The binder covered a mostly helical surface of the phosphocarrier protein NPr. One stretch offered lysines beside a leucine, a threonine and a phenylalanine, while another set small alanines among acidic residues.

Target sequence: MTPEALDSPDETGPRRSATIANRRGLHARAAAKFVKLAATFDAQVIVGHRGTEVSGLSIMGLMMLAAAPGCCIDLRASGNQAEAVLDALCDLIDRKFDED

Starting binder, a nanobody: DVQLVESGGGLVQAGGSLRLSCAASGFKHSPVYMYWGRQAPGKGREWVSGILSRSGSTAYASSVKGRFTISRDNAKNTLYLQMNNLKPEDTALYYCARLFWDGSRNDFESYWGQGTQVTVSS

Here is the predicted structure of the unmutated complex.
């Protein structure tokens, strides 16, 4: 069985909830920045919205969540830097992905 | 020329304390994230603690939570790690790092110090 087996509804990793606040929501440019930031950490990230979960390392996956301004998304992580990556991603979301 | 220089390591008995410092110079921009990692003999690198530059939010590896405290002094451009109740398993080379957003490359970039040795004897 492959390593990705393995976050059955994962009981052990840290989790956060974050509210999308930038005007265009989780569109291509925002998703790309999310993915690039997440990739600098030694951790796996899963993003959930409305019962759908996608990899936090997939630009297309993030866009398909269709998270509009005001929507709450769920983040969970595992790995050596799981708490660190969640802190960094929540900060990016709070900064509205550095978009005007 | 950018530089991160760690200091404050040394030999200490179990149960003791040390305070590590990481002085930064030559950086033109504020980092997104600053952190401490360590590498014990024969082991891979382990993240220890980090602090977000904007919010000041901190996070800790489970193995050090409650014993180690990360802090910073922005005026001195220095990151700190207060290590209390040290154990032999904390023996490692401790290094600091900074994470930056590079707008010209549209990507993140990491910079690392060379490290300071911490040795905890029984």

Residues are numbered sequentially along each chain, not by an antibody scheme, and every mutation was made in the binder. All structures and binding effects here come from computation, not measurement, and may be mistaken.

## Candidate 1: position 99

Mutating leucine 99 to tyrosine was predicted to weaken binding greatly. Leu99, in the binder's CDR3 loop, had rested against target Thr40. The variant could not be placed reliably, so crowding by the larger ring was only a possible explanation.

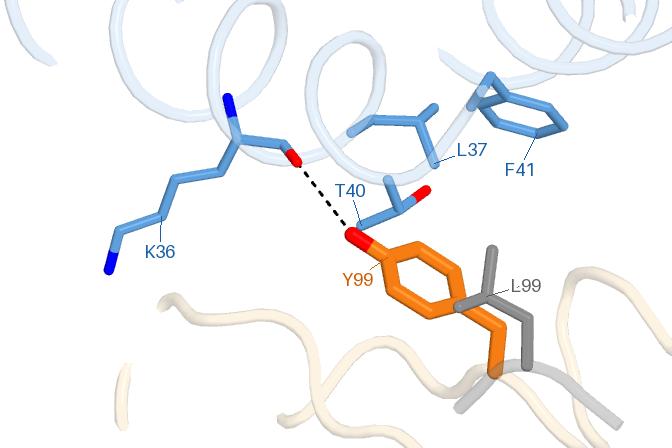
Leucine 99 to tyrosine, with the old side chain gray, the new one orange, and target Lys36, Leu37, Thr40 and Phe41 blue. Dashes in these pictures mark polar contacts in a single prediction; the description keeps to bonds found in a majority of the models.

## Candidate 2: position 33

In CDR1, tyrosine 33 to tryptophan was predicted to be very harmful. The tyrosine had packed against target Phe41. Tryptophan may have been too bulky there, though no dependable binding position emerged to show it.

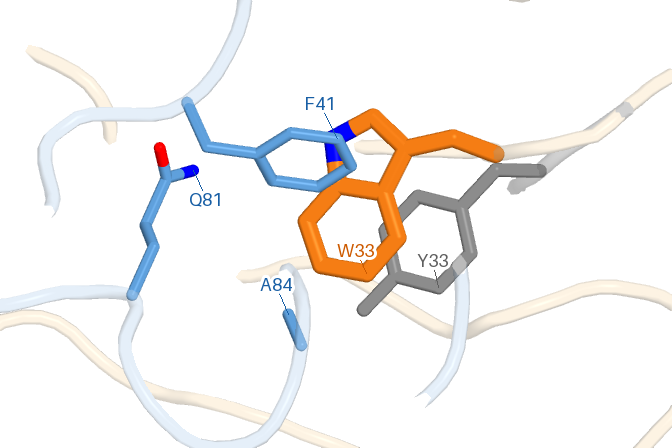
Tyrosine 33 to tryptophan, near target Phe41, Gln81 and Ala84.

## Candidate 3: positions 33, 54 and 107

Together, tyrosine 33 to phenylalanine, arginine 54 to aspartate and aspartate 107 to glutamine were predicted to weaken binding. Binder Tyr33 had met target Phe41, Arg54 in CDR2 had formed a salt bridge with target Asp91, and Asp107 in CDR3 had grazed target Lys36. Facing one aspartate with another plausibly caused repulsion, but the pose was uncertain and the mutations were not separated.

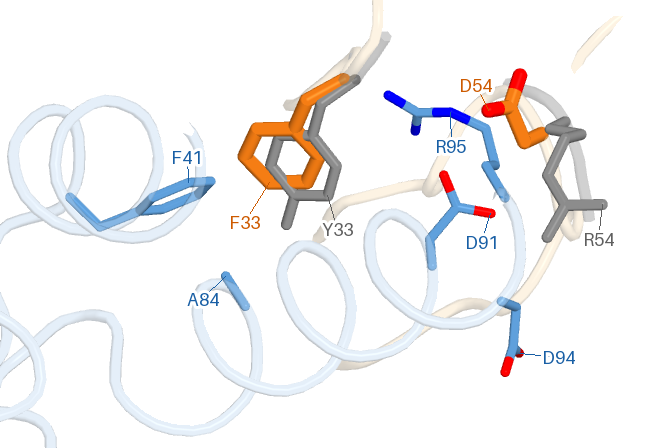
Tyrosine 33 to phenylalanine and arginine 54 to aspartate, laid onto the earlier pose near target Phe41 and Asp91.

## Candidate 4: positions 99 and 106

Pairing leucine 99 to tyrosine with asparagine 106 to aspartate was predicted to be very harmful. The leucine had touched target Thr40, and the asparagine had made a backbone hydrogen bond with target Lys36. No convincing complex emerged. Tyrosine alone had fared similarly, so the aspartate offered no evident rescue.

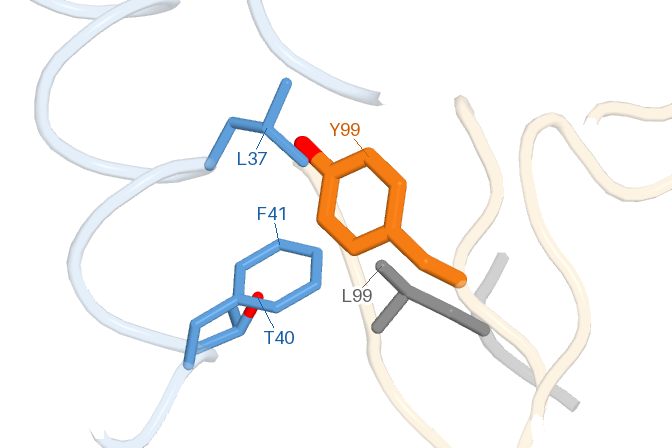
Leucine 99 to tyrosine, beside target Leu37, Thr40 and Phe41.

## Candidate 5: position 57

Changing serine 57 to arginine was predicted to strengthen binding greatly. This CDR2 serine had lacked any steady contact, whereas arginine lay against target Asp87 and formed a salt bridge with it. That pairing apparently outweighed the nearby positive charge of target Arg16. This candidate replaced the starting design as the running best.

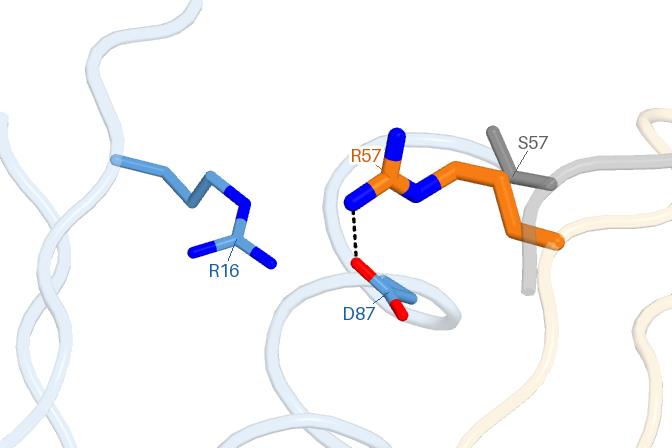
Serine 57 to arginine, with target Arg16 and Asp87.

## Candidate 6: positions 52 and 59

Leucine 52 to valine plus alanine 59 to tryptophan was predicted to weaken binding sharply. Within CDR2, the leucine had covered target Asp87 and Ala88, and the alanine had sat against target Ala84. Valine may have fallen short, or tryptophan may have crowded a close approach. Without a trustworthy pose, neither could be singled out.

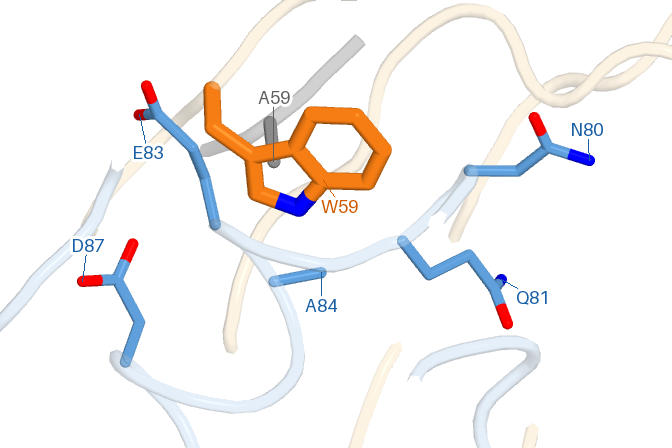
Alanine 59 to tryptophan, near target Glu83, Ala84 and Asp87.

## Candidate 7: positions 55 and 108

Serine 55 to threonine and phenylalanine 108 to tyrosine were jointly predicted to be helpful. Binder residue 55 only brushed target Asp91 before and after. In CDR3, Tyr108 kept the ring's contacts with target Lys33, Lys36 and Leu37 and added Thr40. Binder Leu52 also reached target Asp91. Broader packing may explain the gain, and both mutations were carried forward.

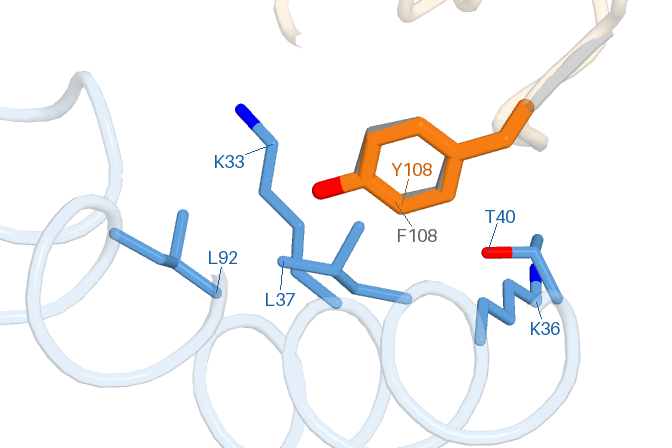
Phenylalanine 108 to tyrosine, among target Lys33, Lys36, Leu37 and Thr40.

## Candidate 8: positions 52, 53 and 109

The combination of leucine 52 to isoleucine, serine 53 to valine and glutamate 109 to phenylalanine was predicted to strengthen binding. Isoleucine covered target Asp87, Ala88 and Asp91 as leucine had, and the other two positions made no lasting contact before or after. Binder Arg54 and Thr55 gained packing against target Asp91, suggesting that CDR2 had settled more snugly, though the responsible mutation was unclear. All three joined the running best.

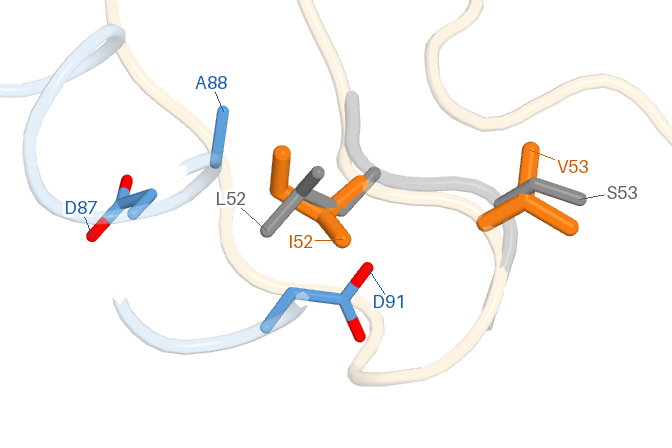
Leucine 52 to isoleucine and serine 53 to valine, with target Asp87, Ala88 and Asp91.

## Candidate 9: positions 29, 57 and 101

Histidine 29 to phenylalanine, arginine 57 to serine and tryptophan 101 to tyrosine were predicted to be harmful as a set. Binder position 29 had no steady contact either way, and both rings at 101 leaned on target Lys33. Serine still touched target Asp87 but lost the salt bridge, the likeliest cause given candidate 5. New CDR3 contacts with target Arg29 and Thr40 did not compensate.

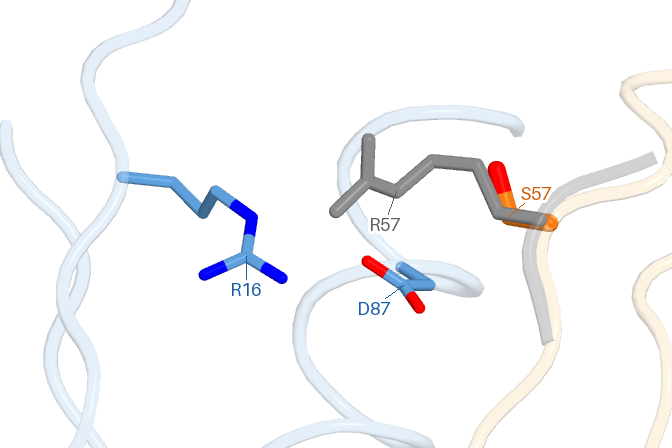
Arginine 57 to serine, with target Arg16 and Asp87.

## Candidate 10: position 55

Switching threonine 55 to lysine was predicted to weaken binding. The side chain traded packing against target Asp91 for a salt bridge with target Asp94, which binder Arg54 now also packed against. An exposed salt bridge competes with water, and this one may have been worth less than the contact it replaced.

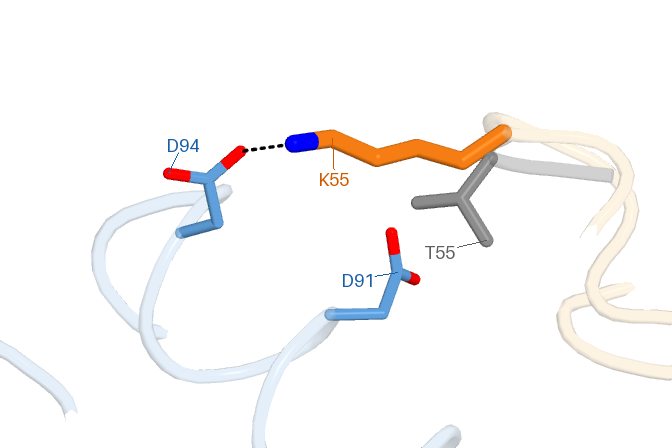
Threonine 55 to lysine, near target Asp91 and Asp94.

## Candidate 11: positions 33 and 54

Tyrosine 33 to isoleucine, made alongside arginine 54 to histidine, was predicted to be very harmful. Isoleucine still met target Phe41. Histidine stayed against target Asp91 and Arg95, but offered a hydrogen bond to Asp91 in place of salt bridges to Asp91 and Asp94. Losing the positive charge probably mattered, although losing the tyrosine ring may also have contributed.

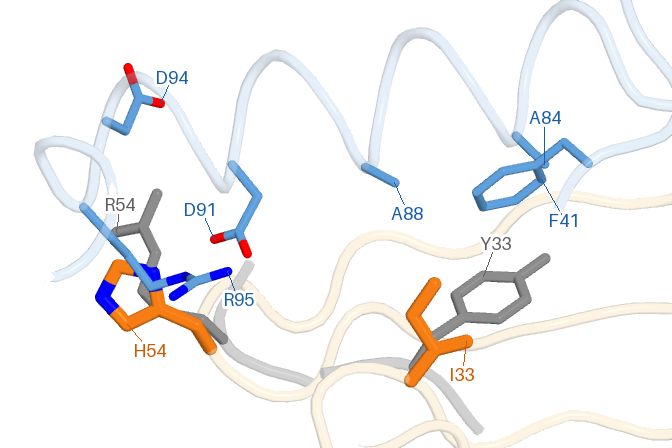
Arginine 54 to histidine and tyrosine 33 to isoleucine, with target Phe41, Asp91, Asp94 and Arg95.

## Candidate 12: position 108

Mutating tyrosine 108 to lysine was predicted to weaken binding severely. The ring had spanned target Lys33, Lys36, Leu37 and Thr40, and the variant had no reliable placement. Lysine presumably sacrificed that broad contact while bringing positive charge toward the target's own lysines.

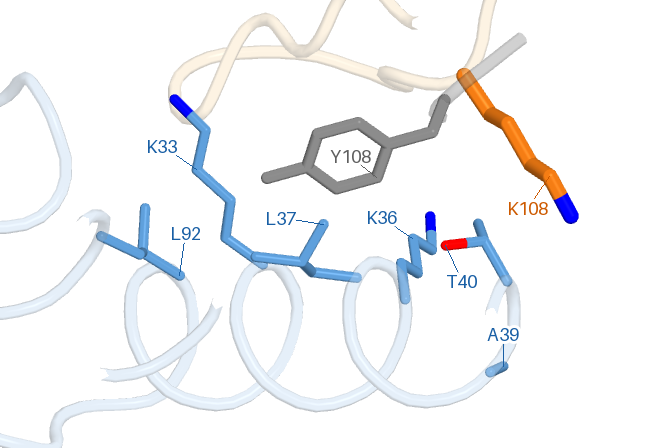
Tyrosine 108 to lysine, laid onto the earlier pose near target Lys33, Lys36, Leu37 and Thr40.

## Candidate 13: positions 52 and 101

Combining isoleucine 52 to serine with tryptophan 101 to glutamate was predicted to be very harmful. Serine exchanged packing across target Asp87, Ala88 and Asp91 for a hydrogen bond to Asp91. Glutamate formed a salt bridge with target Lys33, where tryptophan had packed, but lay near the like charge of target Asp98. The binder shifted, and its Tyr33 left target Phe41 for Asp87 and Ala88, suggesting that the lost nonpolar surfaces had helped hold it in place.

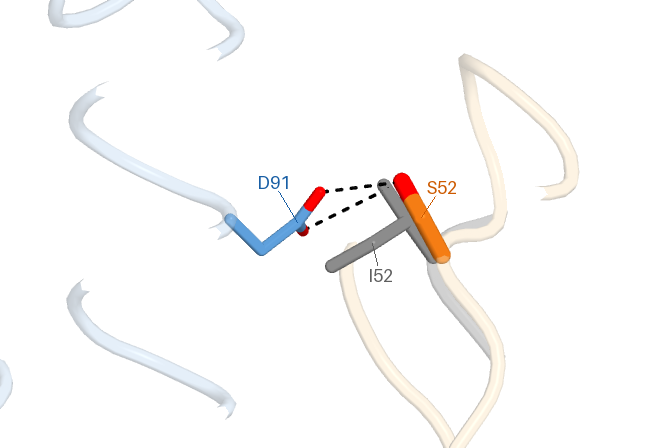
Isoleucine 52 to serine near target Asp91, with the old binder laid onto the new pose.

## Candidate 14: positions 101 and 108

Tryptophan 101 to tyrosine with tyrosine 108 to phenylalanine was predicted to be harmless, leaving binding about the same. Binder Tyr101 stayed against target Lys33 and hydrogen-bonded to target Arg29, which binder Gly103 and Asn106 also reached. Binder Phe108 lost contact with target Thr40. Gains and losses may have cancelled, and the running best was unchanged.

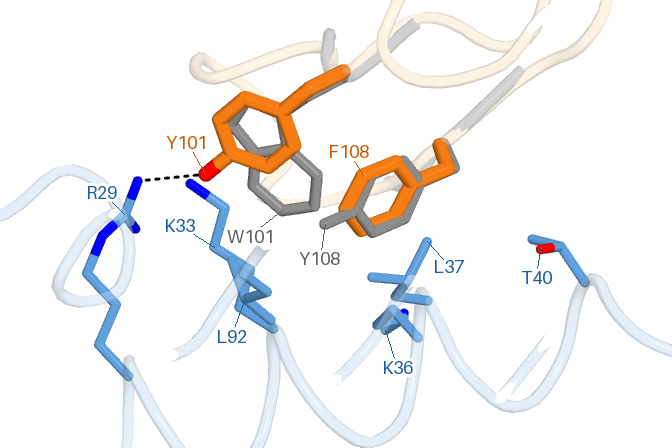
Tryptophan 101 to tyrosine and tyrosine 108 to phenylalanine, with target Arg29, Lys33, Lys36 and Thr40.

## Candidate 15: positions 52, 57 and 58

Taken together, isoleucine 52 to asparagine, arginine 57 to serine and threonine 58 to asparagine were predicted to weaken binding greatly. Binder Asn52 and Ser57 both hydrogen-bonded to target Asp87, but the salt bridge disappeared, as did isoleucine's packing against target Ala88 and Asp91. Binder position 58 lost its faint contact with Asp87. The hydrogen bonds seemed a poor exchange.

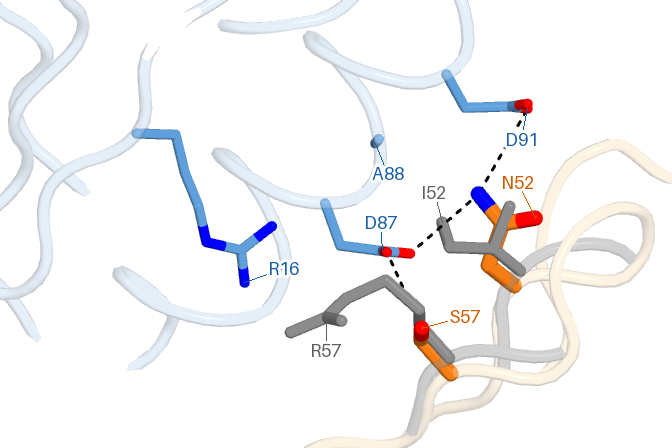
Isoleucine 52 to asparagine and arginine 57 to serine, with target Arg16, Asp87, Ala88 and Asp91.

## Candidate 16: position 52

On its own, isoleucine 52 to asparagine was predicted to be very harmful. Asparagine touched and hydrogen-bonded to target Asp87 but no longer covered Ala88 or Asp91. Elsewhere, binder Tyr108 lost target Lys33, while binder Thr55 and Leu99 gained contacts. Because asparagine is roughly isoleucine's size, the result suggested a need for nonpolar packing here, despite the acidic surroundings.

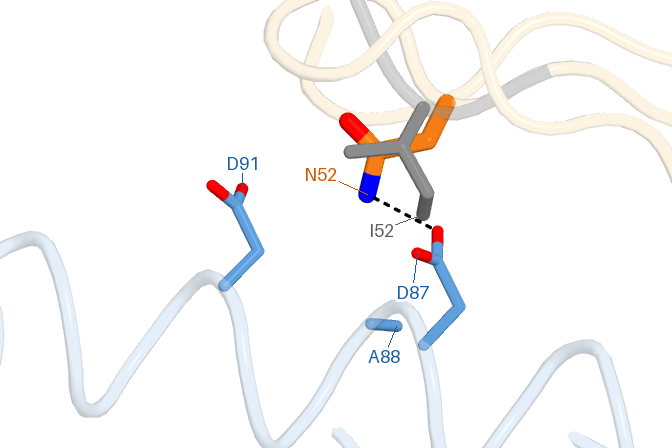
Isoleucine 52 to asparagine, beside target Asp87, Ala88 and Asp91.

## What the predictions favored

Candidate 8 was the best overall and was predicted to bind far more strongly than the starting design. It carried Ile52, Val53, Thr55, Arg57, Tyr108 and Phe109.

Final sequence: DVQLVESGGGLVQAGGSLRLSCAASGFKHSPVYMYWGRQAPGKGREWVSGIIVRTGRTAYASSVKGRFTISRDNAKNTLYLQMNNLKPEDTALYYCARLFWDGSRNDYFSYWGQGTQVTVSS

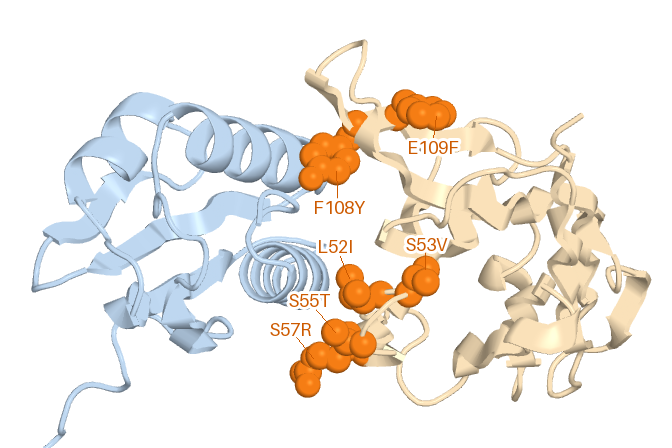
The final complex, with the target pale blue, the binder pale orange and side chains that differ from the start as orange spheres.

Against the target's acidic stretch, the predictions favored binder arginines at 57, for target Asp87, and at 54, for target Asp91 and Asp94. They also favored isoleucine or leucine at binder position 52, over target Ala88, and compact residues at 55 and perhaps 59.

The other stretch suited aromatic binder residues: Tyr33 against target Phe41, tryptophan or tyrosine at 101 against target Lys33, and tyrosine or phenylalanine at 108 across target Lys33, Lys36 and Leu37. The binder's framework Trp47 and the backbone hydrogen bond at Asn106 completed the interface.

The predictions disfavored tryptophan at binder position 33, tyrosine at 99, lysine at 55 or 108, polar residues at 52 and the loss of either arginine. Added polar contacts generally did not repay the packing given up to make them.